Nanobody mutations against an HMA domain-containing protein

The target is an HMA domain-containing protein from Pseudomonadota.

Target sequence, possibly one domain of the protein: MQRYKIEDMTCGHCASTVERAIRGVDPTAAIKVDLGTKEVSVETATNRAAIAEALDAAGYKSLPL

Starting nanobody, numbered sequentially rather than by an antibody scheme: QVQLQESGGGLVQPGGSLRLSCAASGFTFSRYFMSWVRQAPGEGREWVSDINWDGTNEYYADSVKGRFTIARDNVKNTLYLLMDSLKSDDTAVYYCARPADAAPKHGEYDYWGQGTQVTVSS

In silico complex, binder last:
């Protein structure tokens, strides 16, 4: 389980975009978003750097937790 | 040729319900996130809801959360929006859209339908 804080993820549209970016790297990932805490949880075999790069490319800087 | 065709709009009283449909063709529907976006007269387009490719995650604008439900049928290649507890400020043209894969943040779409009018009048 990988967790990320995404301060710019402020709305449901942001959350959808975050999921779409992660699924671009790992289509099989299990993804849960919590907008209240601005955190995303990802079950994936993909390394953290690749996930963080995909989020950054979509315009969302992330902090691994 | 990608085509998105909305239907199911109409005139409804406040508190009423409608179900919108969007028939998709020309692409592998089940491999894409899909969106509903609406535009009220004289305003910009407002994102309403997204659904991921298999329907396991659904996302809503705060203004419709709890009242609208997005759904998809990947066998029939159809996107739905179930609208309950409609209010006058839900009056808009509703568009089915396919989000762009590589868009920075949100708000970019590869394809749009022609829209279906929803009018909520007291």
């Amino acid at each position: 389980m990988q967790r990320y804080k995404i301060e710019d993820m402020t709305c449901g549209h942001c959350a959808s975009t975050v999921e779409r970016a992660i699924r671009g790297v790992d289509p099989t990932a299990a993804i849960k978003v919590d907008l209240g805490t601005k955190e995303v949880s990802v079950e994936t075999a993909t390394n953290r750097a690749a996930i963080a790069e995909a989020l950054d490319a979509a315009g969302y800087k992330s902090l691994p937790l | 040729q990608v085509q998105l065709q909305e239907s199911g709009g109409g005139l409804v009283q406040p508190g009423g319900s409608l179900r919108l449909s969007c028939a998709a063709s020309g692409f592998t529907f089940s491999r894409y996130f899909m969106s509903w976006v609406r535009q009220a007269p004289g305003e910009g387009r407002e994102w309403v809801s997204d659904i991921n490719w298999d329907g396991t995650n659904e996302y809503y604008a705060d203004s419709v959360k709890g009242r609208f439900t997005i759904a998809r049928d990947n066998v029939k290649n159809t996107l739905y929006l179930l609208m309950d507890s409609l209010k006058s400020d839900d009056t808009a043209v509703y568009y089915c859209a396919r989000p762009a894969d590589a868009a920075p943040k949100h708000g970019e779409y590869d394809y749009w339908g022609q829209g279906t009018q929803v009018t909520v009048s007291s």

All structures and effects on binding are computed predictions, not measurements.

Design 1 carries Y59R and P99Y. According to the structural model, the pair greatly decreases binding. In the starting nanobody, Tyr59 in CDR2 lies against target Ala15, Ser16 and Glu19 and hydrogen bonds to the glutamate, while Pro99 in CDR3 rests on target Arg20. The variant has no reliable placement, perhaps because arginine lacks the ring that covers this helix, or because tyrosine crowds the proline's site. The start remains the current lead.

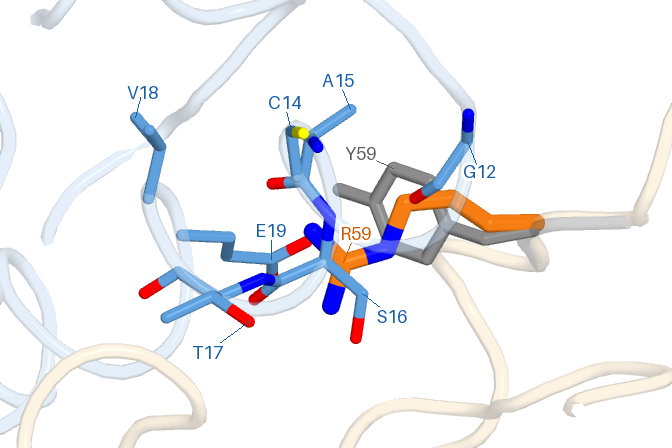
Y59R overlaid on the earlier pose near target Ala15, Ser16 and Glu19, with the old side chain gray, the new one orange and target residues blue. The close-ups each come from a single predicted structure, whose polar contacts are dashed; only those that persist from model to model count as bonds in the text.

With N52R and A103V in design 2, predicted binding suffers badly. Asn52 in CDR2 normally hydrogen bonds to target Glu19, and Ala103 in CDR3 only grazes target Ala58. No dependable complex emerges. Arginine complements the glutamate's charge, but may be too long for this spot.

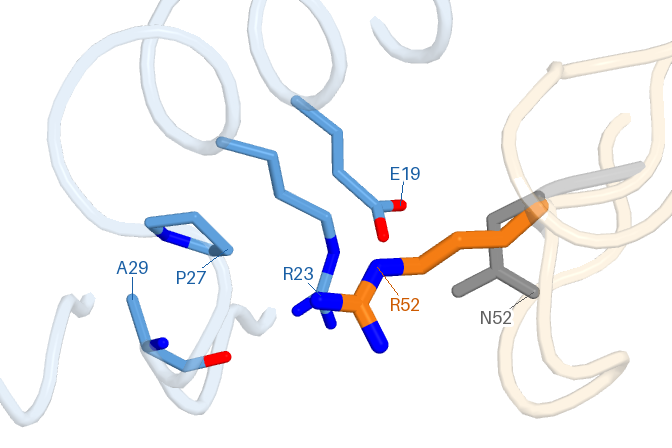
N52R on the earlier pose, near target Glu19 and Arg23.

Design 3 combines F33N and D101N, and the prediction is far worse. Phe33 in CDR1 sits against target Glu19, Arg20 and Arg23, whereas Asp101 in CDR3 has no steady partner. The variant's contacts are uncertain, but losing a ring that can cover the carbon stems of those charged side chains seems the likelier cause.

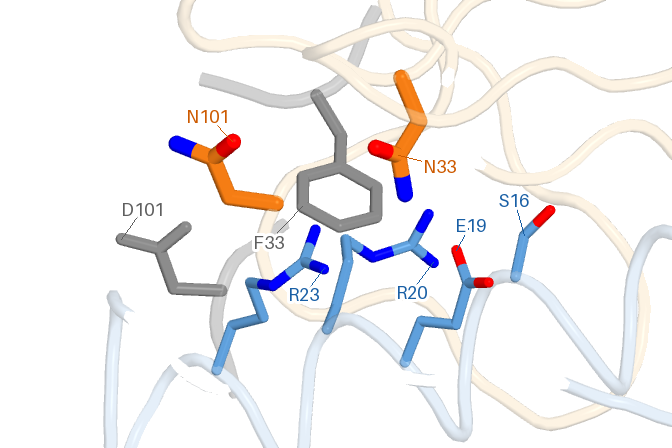
F33N and D101N, with target Glu19, Arg20 and Arg23.

Design 4, with N52Y and Y59F, is expected to associate far less readily than the current lead. Both original CDR2 side chains hydrogen bond to target Glu19. Phenylalanine lacks the necessary hydroxyl and tyrosine is much bulkier than asparagine, so both bonds may be lost, though there is no trustworthy structure to check.

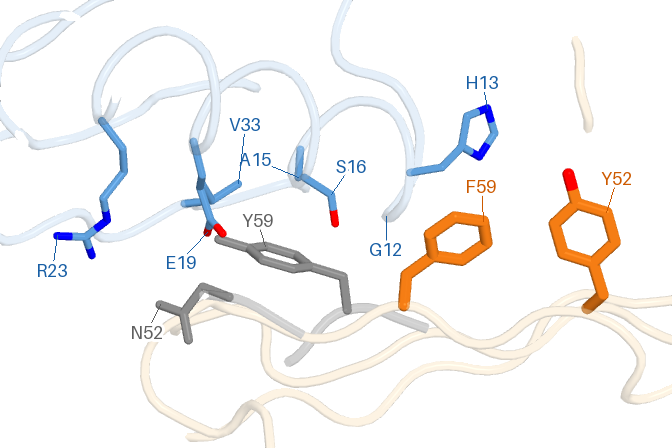
N52Y and Y59F, with target Ala15, Ser16 and Glu19.

In design 5, the model indicates that D50S and K105R sharply decrease binding. Asp50 in CDR2 hydrogen bonds to target Ser16 in the current lead. Lys105 in CDR3 forms a salt bridge with target Asp8, makes a backbone hydrogen bond to target Ala58 and lies along the following Gly59 and Tyr60. The variant cannot be placed with confidence. Serine may be too short, or arginine's broader tip may fit poorly despite keeping the charge.

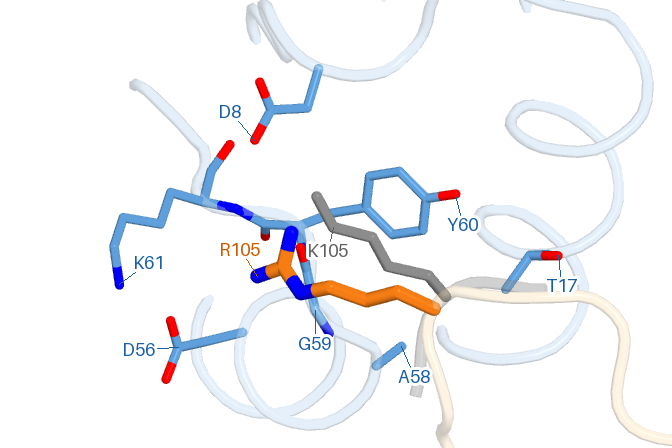
K105R on the earlier pose, near target Asp8, Ala58 and Tyr60.

For F33D and K105I, design 6, computed binding falls steeply, leaving no clear bound arrangement. Aspartate replaces the nanobody's Phe33 ring with a negative charge near target Glu19, and isoleucine cannot keep the salt bridge to target Asp8. Either could account for the loss.

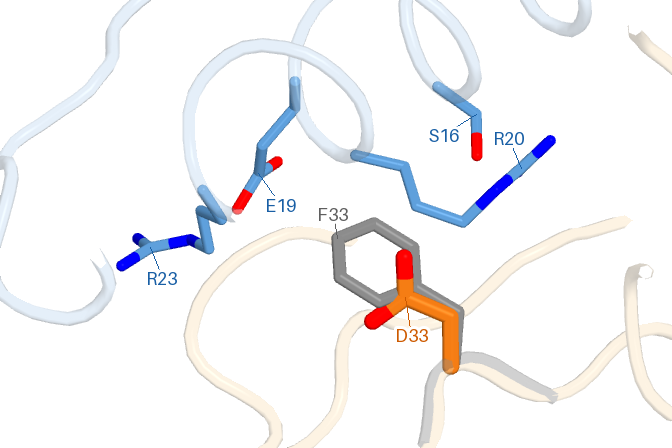
F33D on the earlier pose, near target Glu19, Arg20 and Arg23.

Design 7 pairs F33W with Y109A, and the model's call is much worse. Tyr109 in CDR3 only brushes target His13 beforehand, and the new contacts are unresolved. Tryptophan may be too large for the nanobody's Phe33 site, or Tyr109 may help support its own loop.

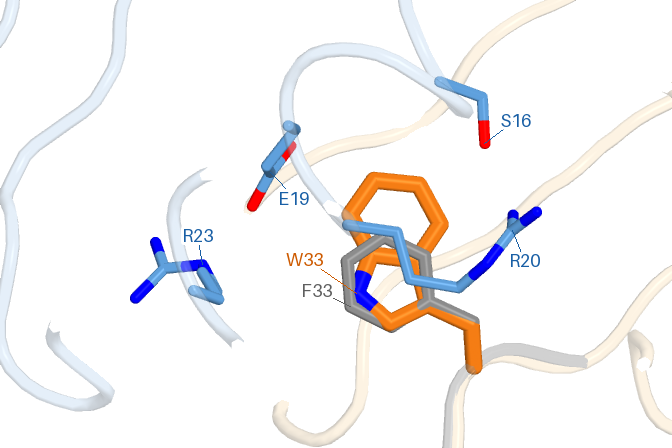
F33W on the earlier pose, near target Glu19, Arg20 and Arg23.

Design 8, carrying A100G and H106G in CDR3, is predicted to associate more readily than the current lead. Gly100 keeps the backbone hydrogen bond that alanine makes to target Arg20. Gly106 gives up histidine's packing against target His13 and Cys14 and only skims target Thr17 and Arg20, while nanobody Asp101 gains a salt bridge to that arginine. The glycines may let the loop settle more favorably, although neither can be credited alone. This becomes the current lead, and both mutations carry forward.

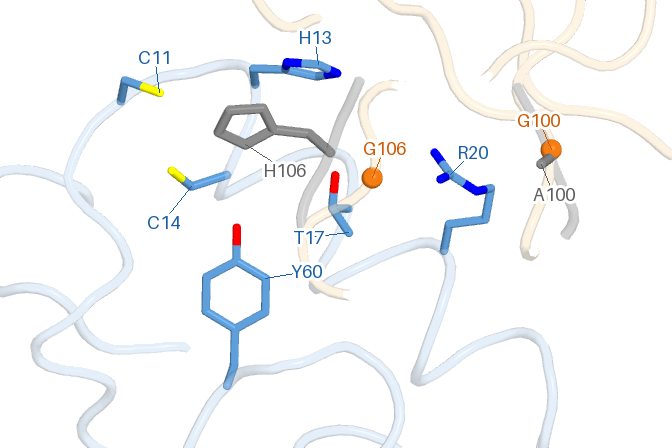
A100G and H106G, with target His13, Cys14, Thr17 and Arg20.

Design 9 adds R31W and F33E in CDR1, which the model expects to weaken binding greatly. Nanobody Arg31 has no consistent target contact to lose. No credible pose is found, plausibly because glutamate removes the ring's packing at position 33 and repels target Glu19.

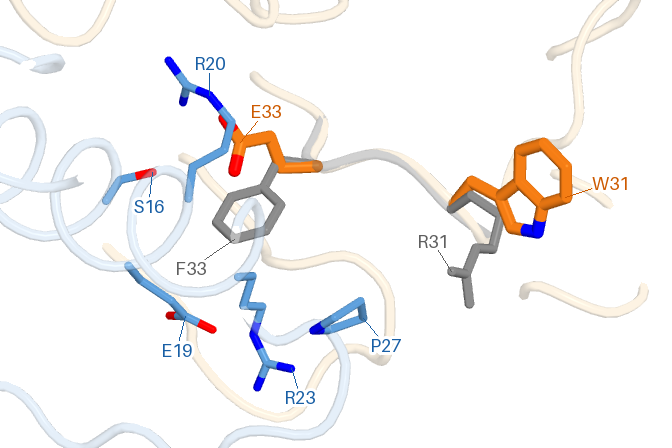
R31W and F33E on the earlier pose, near target Glu19, Arg23 and Pro27.

With F33Y and Y59W in design 10, predicted binding suffers. Nanobody Tyr33 gains a hydrogen bond to target Glu19 but loses contact with target Arg23. Trp59 keeps tyrosine's packing on the target helix without its hydrogen bond to Glu19. Elsewhere, nanobody Trp47 and Asp50 gain hydrogen bonds to target His13, but Asn57 stops packing against target Glu19 and Asp101 loses its salt bridge. The new bonds apparently do not repay these losses.

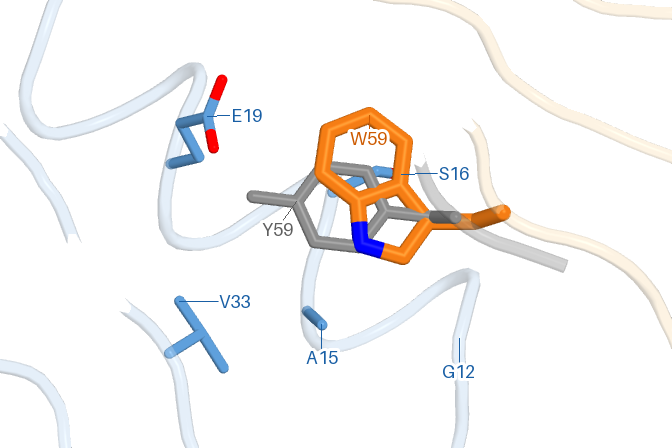
Y59W, with target Gly12, Ala15, Ser16 and Glu19.

Design 11 joins F33Y to D50S, and the computed verdict is far worse, with no settled pose. Tyr33 allows a defined complex in design 10, so suspicion falls on shortening nanobody Asp50 and removing its charge beside target Ser16. Design 5 fits that reading without proving it.

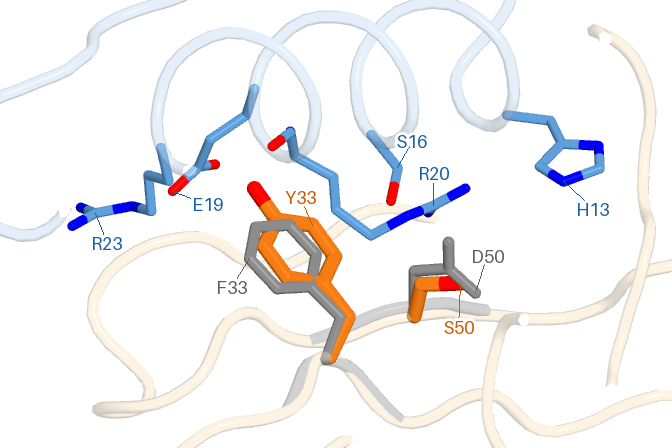
F33Y and D50S on the earlier pose, near target Ser16, Glu19 and Arg20.

Design 12, with F33Y and N52D, is modelled as associating much less readily than the current lead. Its placement is uncertain, but aspartate cannot donate the hydrogen bond that nanobody Asn52 gives target Glu19, and the two acids probably repel.

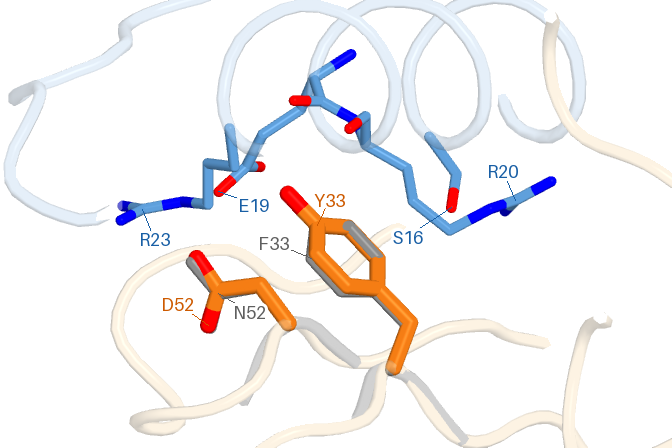
F33Y and N52D on the earlier pose, near target Glu19 and Arg23.

According to the model, N57Y and K105G in design 13 strongly decrease binding. In the current lead, Asn57 in CDR2 hydrogen bonds to both target Glu19 and the backbone of target Ile31. Tyrosine is unlikely to reproduce that compact bridge, and glycine removes the side chain that reaches target Asp8. No reliable complex is available to show which matters more.

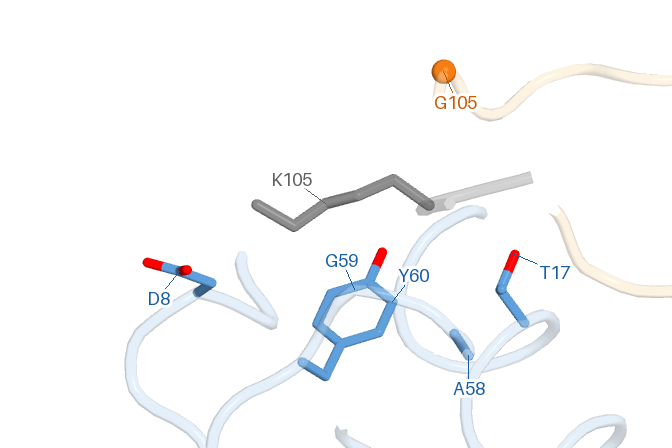
K105G on the earlier pose, near target Asp8, Gly59 and Tyr60.

For N57R and P99V, design 14, expected binding drops heavily, and the new contacts cannot be assigned. Arginine may overshoot the gap between target Glu19 and Ile31, while valine may alter the CDR3 shape that proline holds against target Arg20.

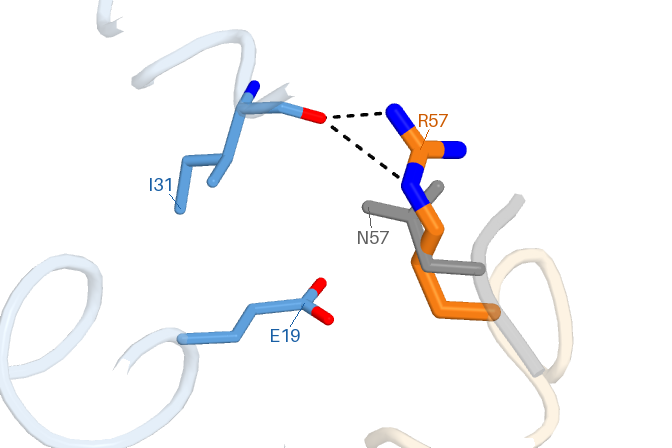
N57R, with target Glu19 and Ile31.

Design 15 introduces W53T and D101Y, and the prediction is far better. Trp53 in CDR2 leans on target Arg23 and Pro27, whereas the smaller Thr53 hydrogen bonds to Arg23. Nanobody Tyr101 makes no steady contact, and the salt bridge to target Arg20 passes from Asp101 to nanobody Asp50. The gain may come from better polar partners for these arginines, but the two mutations' shares are unknown. Both are kept in the new current lead.

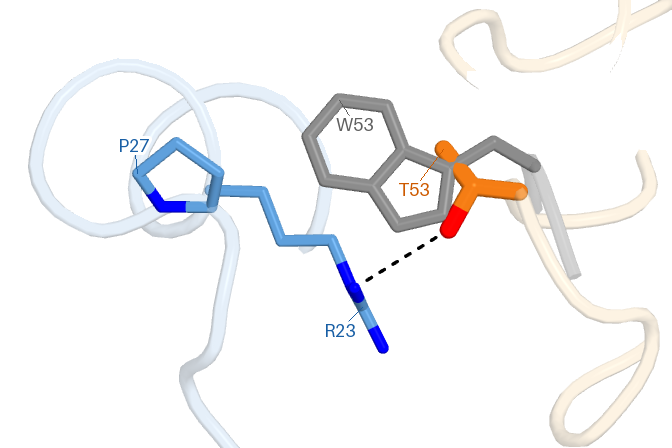
W53T, with target Arg23 and Pro27.

Design 16, adding Y59H and P99Y, is predicted to associate far less readily than the current lead and has no convincing pose. Histidine may not reach target Glu19 as nanobody Tyr59 does, and tyrosine may fit poorly in place of Pro99. Design 1 changes the same two positions, so their effects remain entangled.

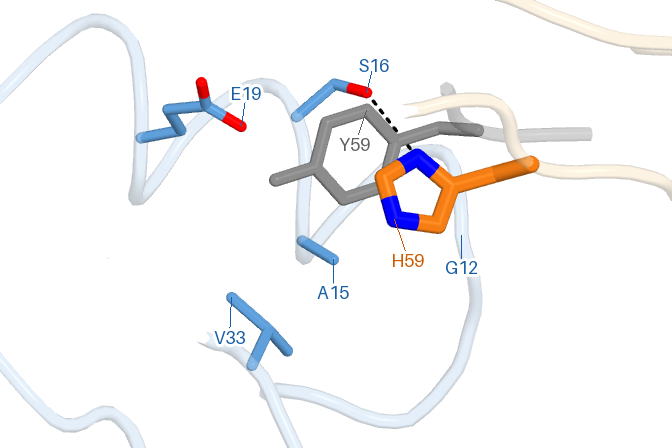
Y59H, with target Ala15, Ser16 and Glu19.

The best overall is design 15, which carries W53T, A100G, D101Y and H106G. It is predicted to bind far better than the start, with moderate confidence in the modelled interface.

Final sequence: QVQLQESGGGLVQPGGSLRLSCAASGFTFSRYFMSWVRQAPGEGREWVSDINTDGTNEYYADSVKGRFTIARDNVKNTLYLLMDSLKSDDTAVYYCARPGYAAPKGGEYDYWGQGTQVTVSS

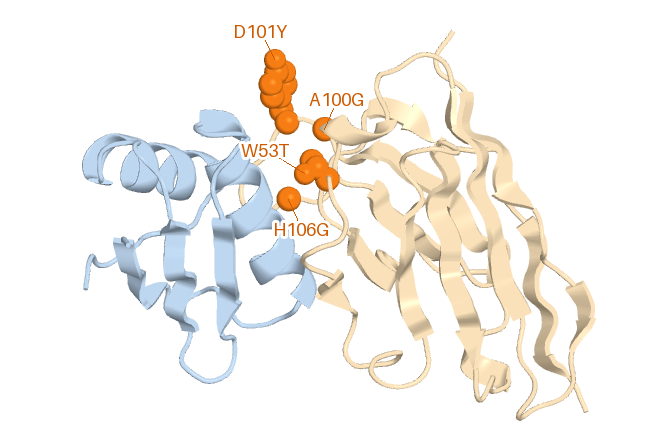
The final complex, with the target pale blue, the nanobody pale orange and side chains that differ from the start as orange spheres.

The predictions favor a binder that surrounds target Glu19 with neutral hydrogen bond donors, here Asn52, Asn57 and Tyr59. Along the same target helix they favor nonpolar packing from the binder's Phe33 and Pro99, with framework Trp47 against target Gly12 and His13. Complementary charges complete the site, as binder Asp50 meets target Ser16 and Arg20, and binder Lys105 meets target Asp8.

The predicted gains come from glycines at binder positions 100 and 106, and from a small polar threonine at 53 together with tyrosine at 101. Since every mutation comes in a pair, single-position preferences are inferences. With that caveat, the predictions argue against replacing the binder's Phe33, Asp50, Pro99 or Lys105, putting acids beside target Glu19, or resizing the side chains that hydrogen bond to it, even to supply a positive charge.